# Side-chain substitutions in a minibinder against a BFN domain-containing protein

The starting design was a 64-residue minibinder that laid its β-strands against a strand and a helix of its target, a BFN domain-containing protein from the PVC group.

Target sequence: MKPDVLVMLKAMLPTPQGVGVFLSDGLKVIAIFVDPYVAAAITMFAQKVRKPRPLTHDLIAAILSGFGARAAKVVINDLRGDTFFAKVYLLQESELGRGIVEIDARPSDSIAMAIQQKCPIYVSAAVWDRAEDASWALKQAQERTGEDGPAAGGGQGEAG

Starting design: MRYLVFFADVKKGEFLPPEELTDEEVDKLIEKYEKYDSDKAKFNVEAFRKAKEKGQPNVHVYKL

Predicted structure:
């Protein structure tokens, strides 16, 4: 049994399929395409950004804090066809004791929460092994050749 | 309508802090980018036009 793979946000770029979110363990890159609202949230949390208004994810964090809970980790734990699935693991501490709560979530929202609350992002080993390596596509999109990025679509979508 | 526009620094692979733009300012950017001769400029024009059509306030484009 192989351990979950710790990943970091390596890059975000606009694409015709949505905003590409690129996650890497330092050797391999996977791409997840994310809707504009959650991409904006990820950017605002990841960057030192003056917020023009509170985001839905800020409300979620306030609600969690009100119940004494925080995100402890997120795991992208399944890939069915071209669609990724994720779980958010919450740690709740209260006068009644400690608990772990497992919440199904879109990978995009899970990533946003992880960056906002500074918790690790993992991809299960099975998913990591099966996911298409987007290293080449990212490299091509970043290189200056006078052209846009690759013509063929890489990466995979997310479950709602 | 107001838009939050995220310009990508392609070399770094990251979006710059967003700029809040009015509908008129977005129109000016469309006019500007229509004069460019590049696939990224064409992408930016299409992205702005789709955002206006759909009422999408979060727009992701390339820094050119």
């Amino acid at each position: 049994m192989k351990p979950d793979v710790l990943v970091m946000l390596k890059a975000m770029l606009p694409t015709p399929q949505g905003v590409g979110v690129f996650l890497s363990d330092g050797l391999k890159v996977i791409a997840i395409f994310v809707d504009p609202y959650v991409a904006a949230a990820i950017t605002m949390f990841a960057q030192k950004v003056r917020k023009p208004r509170p985001l839905t994810h800020d409300l979620i964090a306030a609600i969690l804090s009100g119940f004494g809970a925080r995100a402890a980790k997120v795991v992208i734990n399944d890939l069915r066809g071209d669609t990724f699935f994720a779980k958010v693991y919450l740690l709740q501490e209260s006068e009644l004791g400690r608990g772990i709560v497992e919440i199904d979530a879109r990978p995009s929202d899970s990533i946003a929460m992880a960056i906002q609350q500074k918790c690790p992002i993992y991809v299960s080993a099975a998913v990591w092994d099966r996911a298409e390596d987007a290293s080449w596509a990212l490299k091509q999109a970043q290189e200056r050749t006078g052209e846009d990025g690759p013509a063929a679509g890489g990466g995979q979508g997310e479950a709602g | 309508m107001r838009y939050l526009v995220f310009f990508a620094d392609v070399k770094k692979g990251e979006f710059l802090p967003p700029e809040e733009l009015t509908d008129e300012e977005v129109d000016k950017l469309i006019e500007k980018y229509e004069k460019y001769d590049s696939d990224k400029a064409k992408f930016n024009v299409e992205a702005f036009r789709k955002a206006k059509e759909k009422g999408q306030p979060n727009v992701h484009v390339y820094k050119l």

Binder Phe6 rested on the target helix, while binder Gly13 formed a backbone hydrogen bond with Met12 of the target strand. The binder's Ala8, Phe15, Phe43 and Tyr62 gathered around target Pro14, and its Gln56, Asn58 and His60 around target Pro36. All structures and binding changes described here were predicted by computation, and none was observed experimentally. Each variant was built on, and compared with, the best design so far, termed the incumbent.

## 1. Phe6 to Tyr

Binder Phe6, in the first strand, lay against Ala40, Thr43 and Met44 of the target helix. Its substitution by tyrosine gave a large predicted loss of binding. The variant could not be placed reliably on the target, but a plausible explanation is that this mostly nonpolar patch offered the added hydroxyl neither room nor a partner.

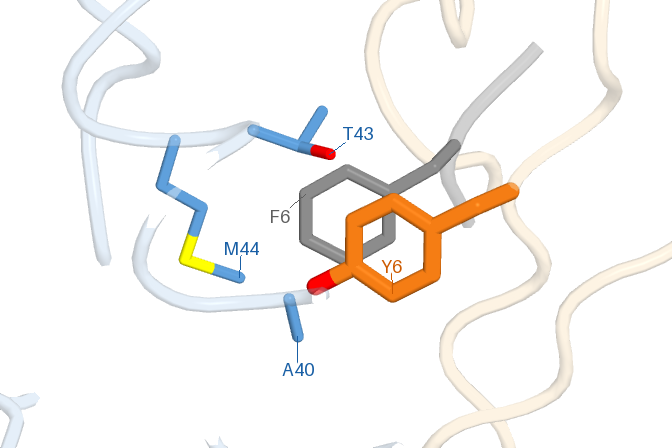
Binder Phe6 (gray) to Tyr (orange), with target Ala40, Thr43 and Met44 in blue. Dashes in these pictures mark polar contacts in a single prediction; the text follows the consensus of the predictions, so the two can differ.

## 2. Phe6 to Ser

The same helix-facing ring was replaced with a small, polar serine. This was predicted to weaken binding greatly, and again no dependable bound arrangement emerged. Serine probably left uncovered the hydrophobic surface that phenylalanine had buried.

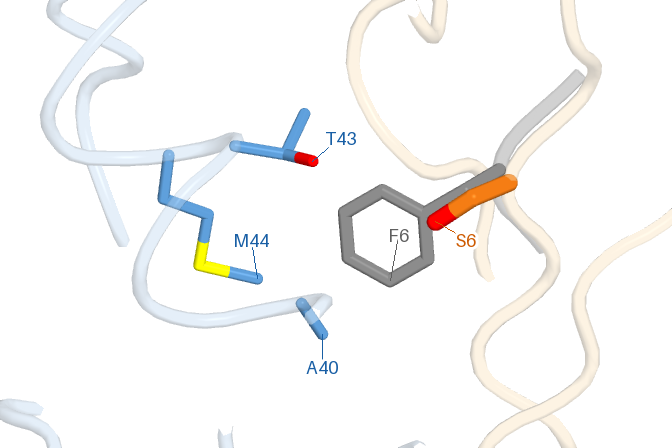
Binder Phe6 to Ser, with target Ala40, Thr43 and Met44.

## 3. Lys63 to Leu

Binder Lys63, a loop residue with no persistent target contact, became leucine. The result was a large predicted gain, and the variant became the incumbent. Leucine made no persistent contact either, so the interface did not explain the gain; an indirect effect on the binder's own structure is possible.

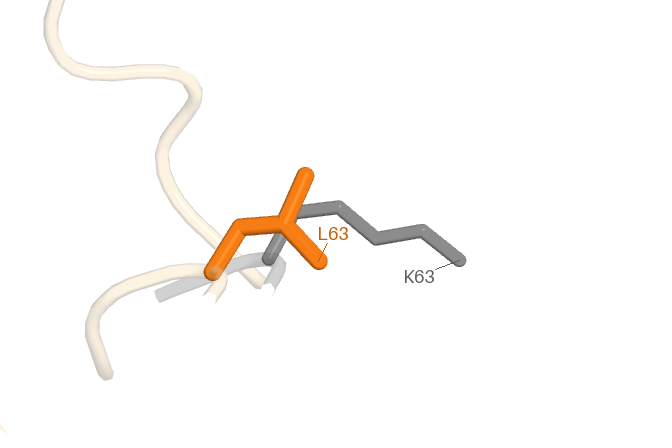
Binder Lys63 to Leu, with no target residue near enough to be drawn.

## 4. Phe43 to Tyr

Phe43, in the binder's second helix, covered target Pro14, Thr15 and Pro16. Tyrosine at this position was predicted to diminish binding sharply. It kept those contacts and hydrogen-bonded to the Thr15 backbone, while binder Leu4 reached target Pro52. The new bond may not have repaid the cost of stripping water from the hydroxyl.

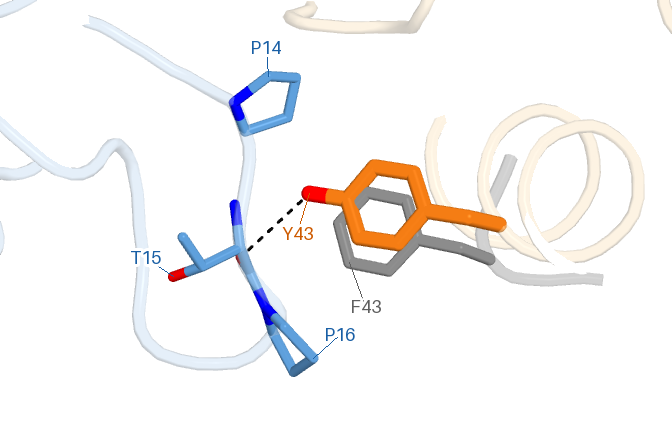
Binder Phe43 to Tyr, with target Pro14, Thr15 and Pro16.

## 5. Leu64 to Glu

The binder's terminal Leu64, which touched target Asp148 in the incumbent, was changed to glutamate. A predicted loss followed. Glutamate held no stable contact, and binder Tyr36 parted from target Gly149 and Pro150, although binder Leu4 met target Pro52. Repulsion between the new carboxylate and Asp148 probably loosened this edge.

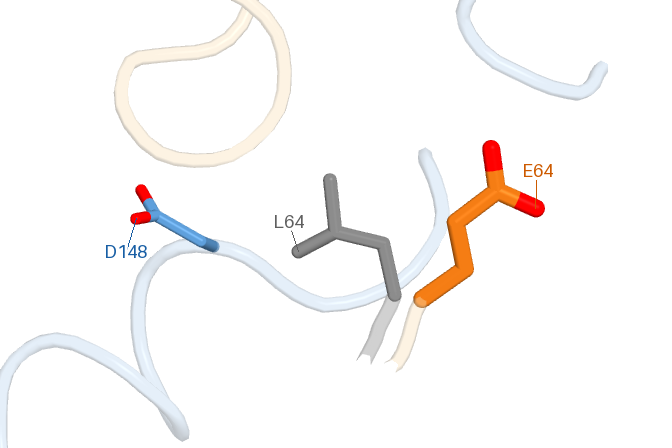
Binder Leu64 to Glu, with target Asp148.

## 6. Gln56 to Glu

Binder Gln56, a loop residue leaning on target Pro36, was exchanged for glutamate. The substitution was predicted to weaken binding. The contact survived and the two side chains are similar in shape, suggesting that a negative charge was unwelcome beside the nonpolar proline ring.

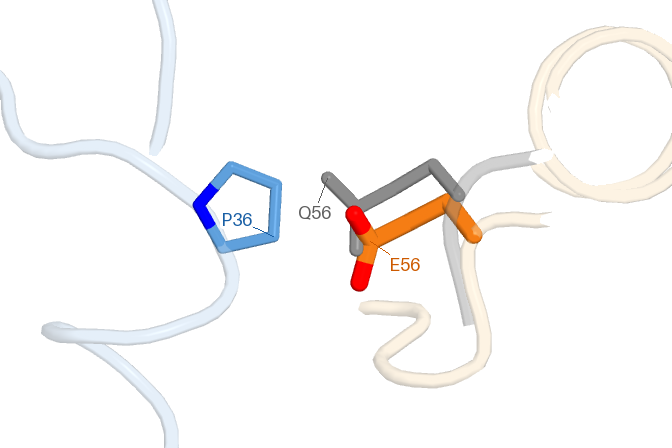
Binder Gln56 to Glu, with target Pro36.

## 7. Lys11 to Gln

Glutamine replaced binder Lys11, a loop residue whose backbone hydrogen-bonded to target Gln142. The outcome was a predicted loss, even though glutamine retained that bond and added another to the Gln142 backbone. The contacts did not account for this; the positive charge may have been useful near an acidic stretch of the target.

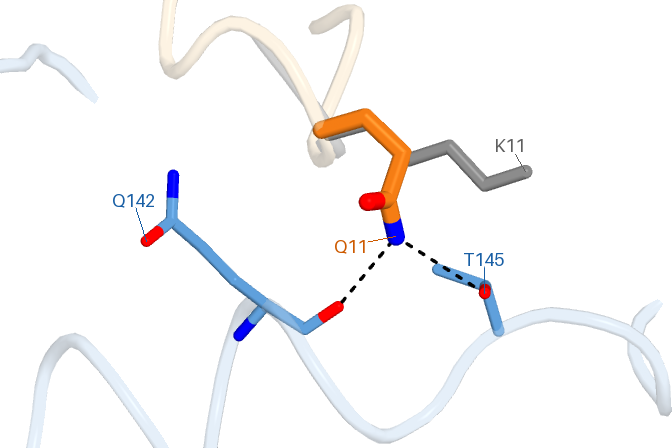
Binder Lys11 to Gln, with target Gln142 and Thr145.

## 8. His60 to Trp

His60, in the binder's fourth strand, sat among target Val19, Pro36 and Ala39. Enlarging it to tryptophan was predicted to diminish binding. The indole also reached target Ala40, and binder Lys40 hydrogen-bonded to the backbone of target Ala141. However, binder Gln56 and Asn58 both lost Pro36, and Asn58 lost Ala40, so the larger ring seemingly displaced its neighbors.

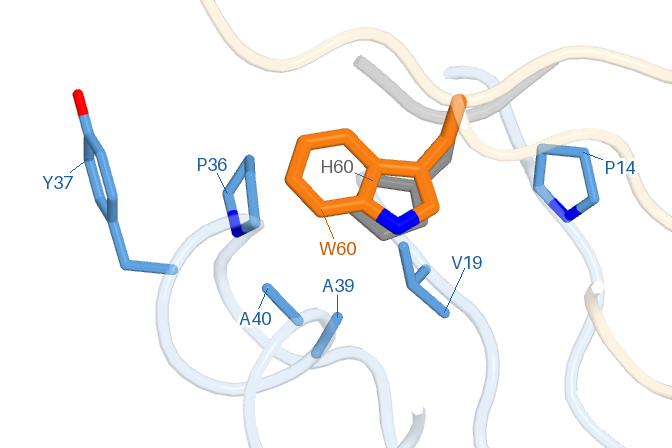
Binder His60 to Trp, with target residues including Val19, Pro36, Ala39 and Ala40.

## 9. Val10 to Phe

Binder Val10, in a loop, touched target Leu13 and Gln142 and hydrogen-bonded to the latter through its backbone. Phenylalanine here produced a large predicted loss. The ring lay along target Gln142, Glu143 and Arg144, giving up Leu13 and the hydrogen bond. The binder shifted and its Asn58 left target Ala40, as though the ring were too bulky for the original fit.

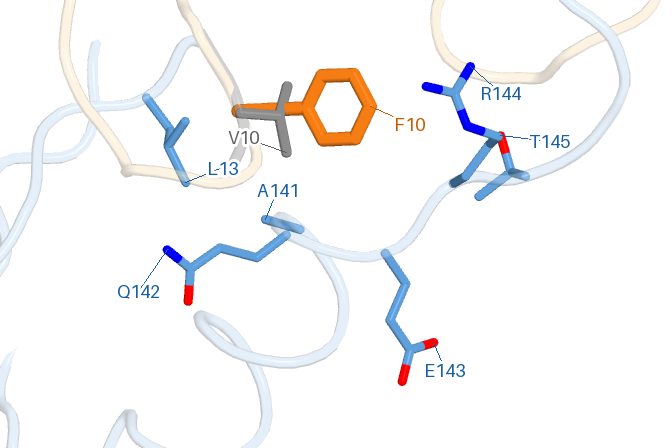
Binder Val10 to Phe, with target Leu13 and Ala141 through Thr145.

## 10. Ala8 to Gln

Ala8, in the binder's first strand, set its methyl group against target Pro14. Glutamine was predicted to weaken binding markedly. It touched target Leu13 and Pro14 and hydrogen-bonded to the Met12 backbone, but binder Val10 and Lys11 lost their backbone bonds to target Gln142, and binder Tyr36 left target Gly149. The longer side chain probably crowded a closely fitted site.

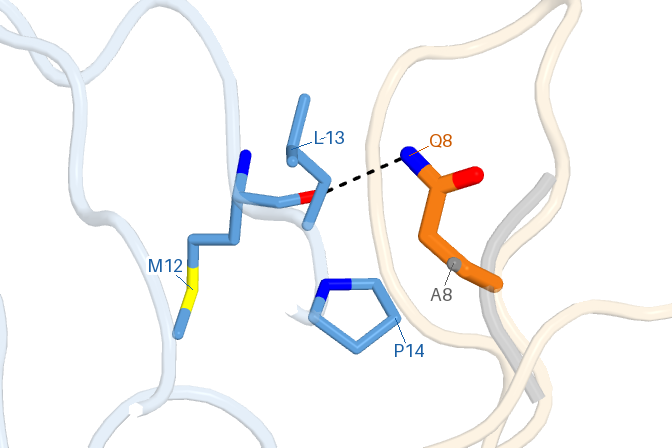
Binder Ala8 to Gln, with target Met12, Leu13 and Pro14.

## 11. Phe43 to Met

The ring of binder Phe43, spanning target Pro14 through Pro16, gave way to a flexible methionine. The predicted loss was large. Methionine reached Thr15 and Pro16 but not Pro14, which suggested that hydrophobicity alone could not replace a flat ring lying across the prolines.

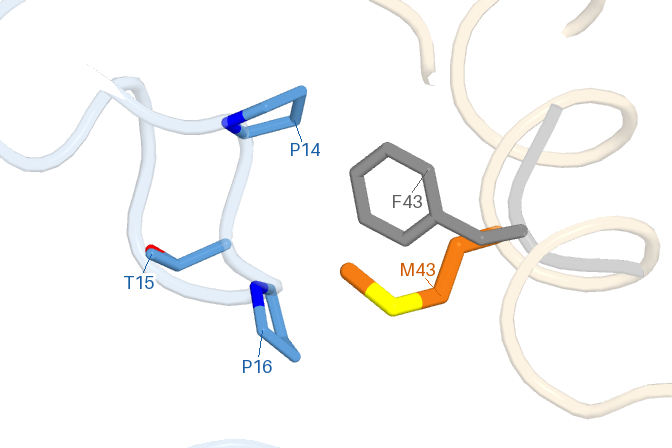
Binder Phe43 to Met, with target Pro14, Thr15 and Pro16.

## 12. Gly13 to Trp

Gly13, in the binder's second strand, paired backbone to backbone with target Met12. Tryptophan left predicted binding about the same and was not retained. The pairing persisted, and the new residue touched target Lys10, Ala11, Leu138 and Gln142, with a hydrogen bond to the Leu138 backbone. Binder Leu4 and Pro18 also gained contacts, whereas binder Val10 stopped resting on Gln142. A broader interface thus brought no evident benefit.

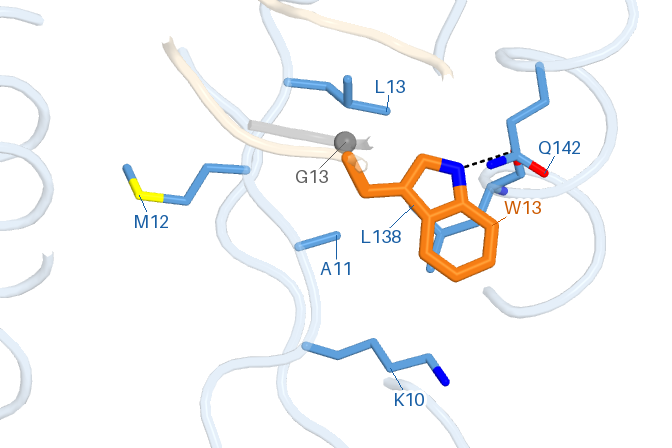
Binder Gly13 to Trp, with target Lys10 through Leu13, Leu138 and Gln142.

## 13. Gln56 to Phe

Binder Gln56, beside target Pro36, was replaced with phenylalanine. Predicted binding was essentially unchanged, and the incumbent stood. The ring found no lasting contact, and binder Tyr36 and Leu64 left the target's Asp148 to Pro150 stretch. New contacts from binder Leu4 to target Pro52 and from binder His60 to target Ala40 may have compensated.

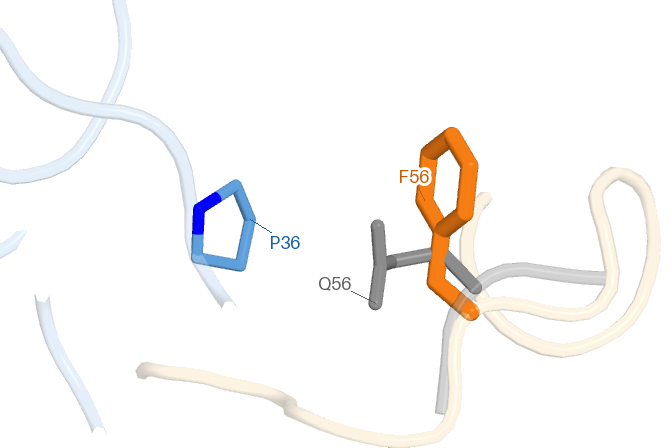
Binder Gln56 to Phe, with target Pro36.

## 14. Phe43 to Trp

Tryptophan took the place of binder Phe43 over target Pro14, Thr15 and Pro16. It was predicted to diminish binding greatly. Only Pro16 stayed in contact with it, although binder Phe15 gained target Thr43. Together with the tyrosine and methionine variants, this implied a site matched to the size and shape of an unsubstituted phenyl ring.

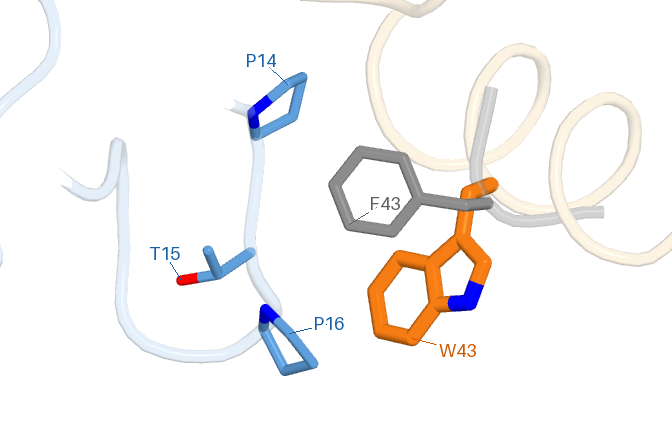
Binder Phe43 to Trp, with target Pro14, Thr15 and Pro16.

## 15. Asn58 to Phe

Asn58, in the binder's fourth strand, faced Pro36 and Ala40 of the target helix. Phenylalanine was predicted to strengthen binding, and it joined Leu63 in a new incumbent. The ring kept those contacts and added target Tyr37, while binder Pro18 reached target Met44. An aromatic side chain probably suited this nonpolar surface better than a polar amide had.

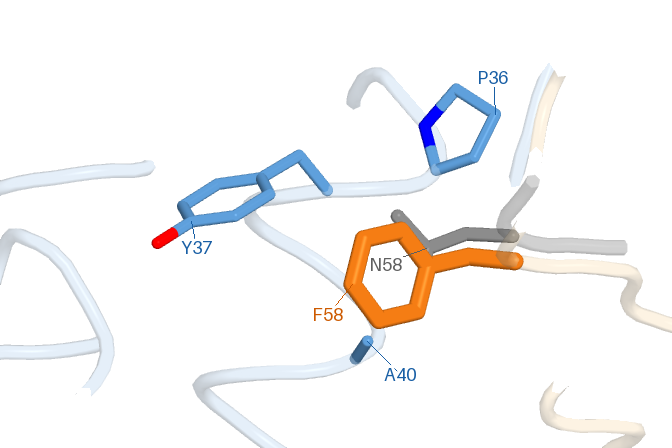
Binder Asn58 to Phe, with target Pro36, Tyr37 and Ala40.

## 16. Lys40 to Leu

Lys40, in the binder's second helix, only grazed the target loop from Arg144 to Glu147. Leucine made no appreciable difference to predicted binding and was not kept. It settled against Arg144 and Thr145, and binder Glu20 formed a salt bridge with target Arg53. Contacts with such a polar, possibly mobile loop may have been worth little.

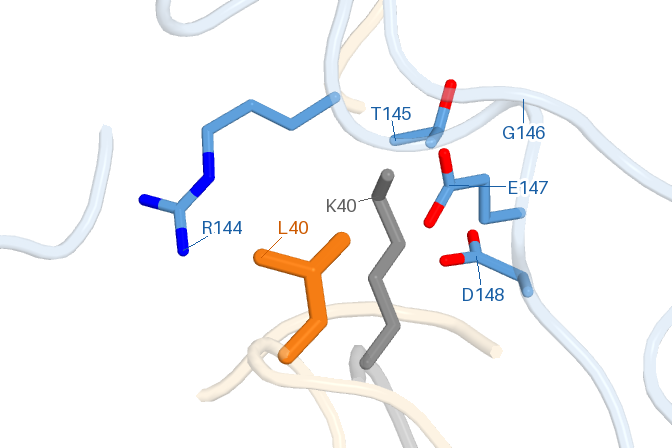
Binder Lys40 to Leu, with target Arg144 through Asp148.

## 17. Ala47 to Leu

Binder Ala47, further along the same helix, had no sustained contact with the target. With leucine in its place, predicted binding stayed level and the incumbent remained. The larger side chain did not engage the target either, consistent with a position outside the interface.

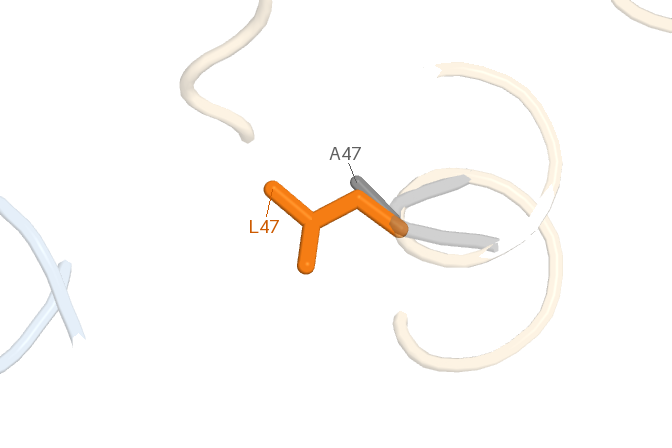
Binder Ala47 to Leu, with the earlier binder overlaid on the new pose and no target residue near enough to be drawn.

## 18. Phe6 to Val

Binder Phe6, on target Ala40, Thr43 and Met44, was shortened to valine. A large predicted loss resulted. Valine merely brushed Thr43, which binder Phe15 now touched, and binder Gln56 lost target Pro36. Taken with tyrosine and serine, this suggested that the position needed both reach and a nonpolar tip.

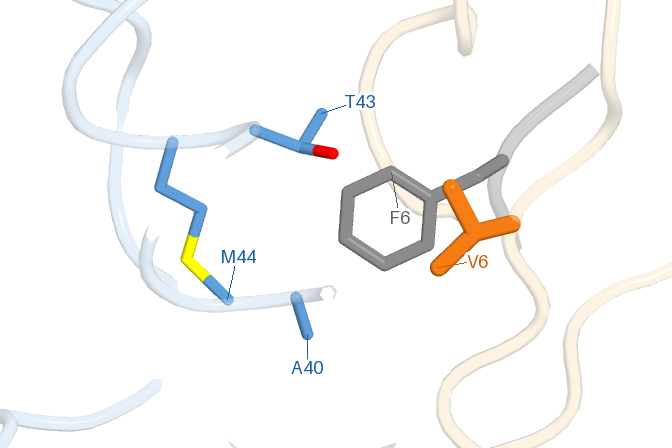
Binder Phe6 to Val, with target Ala40, Thr43 and Met44.

## 19. Leu16 to Val

Binder Leu16, a loop residue in glancing contact with target Gln47, was changed to valine. Neither a clear gain nor a clear loss was predicted, and leucine was kept. Valine skimmed Gln47 in the same way, while binder Pro18 lost target Val49, a contact that apparently mattered little.

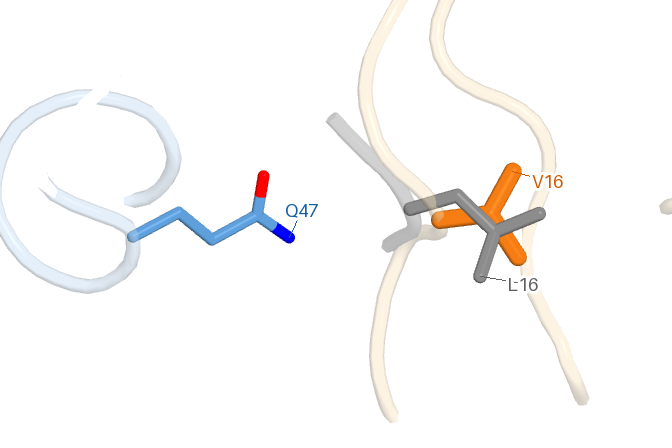
Binder Leu16 to Val, with target Gln47.

## The final design and what the target favors

The best design overall was variant 15, which carried Lys63 to Leu and Asn58 to Phe. It showed a large predicted gain over the starting design, and its interface was modelled with confidence.

Final design: MRYLVFFADVKKGEFLPPEELTDEEVDKLIEKYEKYDSDKAKFNVEAFRKAKEKGQPFVHVYLL

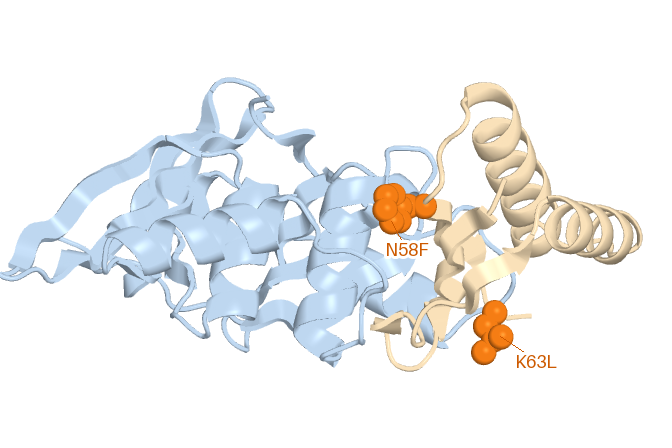
The final complex, with the target in pale blue, the binder in pale orange and the substituted Phe58 and Leu63 as orange spheres.

The predictions favored closely fitted phenyl rings on the target's nonpolar surfaces: binder Phe6 on target Ala40, Thr43 and Met44, binder Phe43 across target Pro14 to Pro16, and binder Phe58 on target Pro36, Tyr37 and Ala40. At binder positions 6 and 43, every alternative tried, whether smaller, larger or hydroxylated, gave a large predicted loss. Around these rings, the binder's Ala8, Val10 and His60 were preferred to bulkier replacements. Its Lys11 and Leu63 were also favored, for reasons the contacts did not reveal.

The backbone pairing between binder position 13 and target Met12 persisted with either glycine or tryptophan. Binder Phe15 and Tyr62 stayed against target Pro14, although their side-chain requirements were not tested.

The predictions disfavored glutamate at binder positions 56 and 64, near target Pro36 and Asp148, and any added bulk that dislodged the neighbors of positions 8, 10 or 60. Extra hydrogen bonds and peripheral contacts did not reliably boost predicted binding. The one favorable substitution directly at the interface extended nonpolar coverage of the target helix while preserving the contacts already there.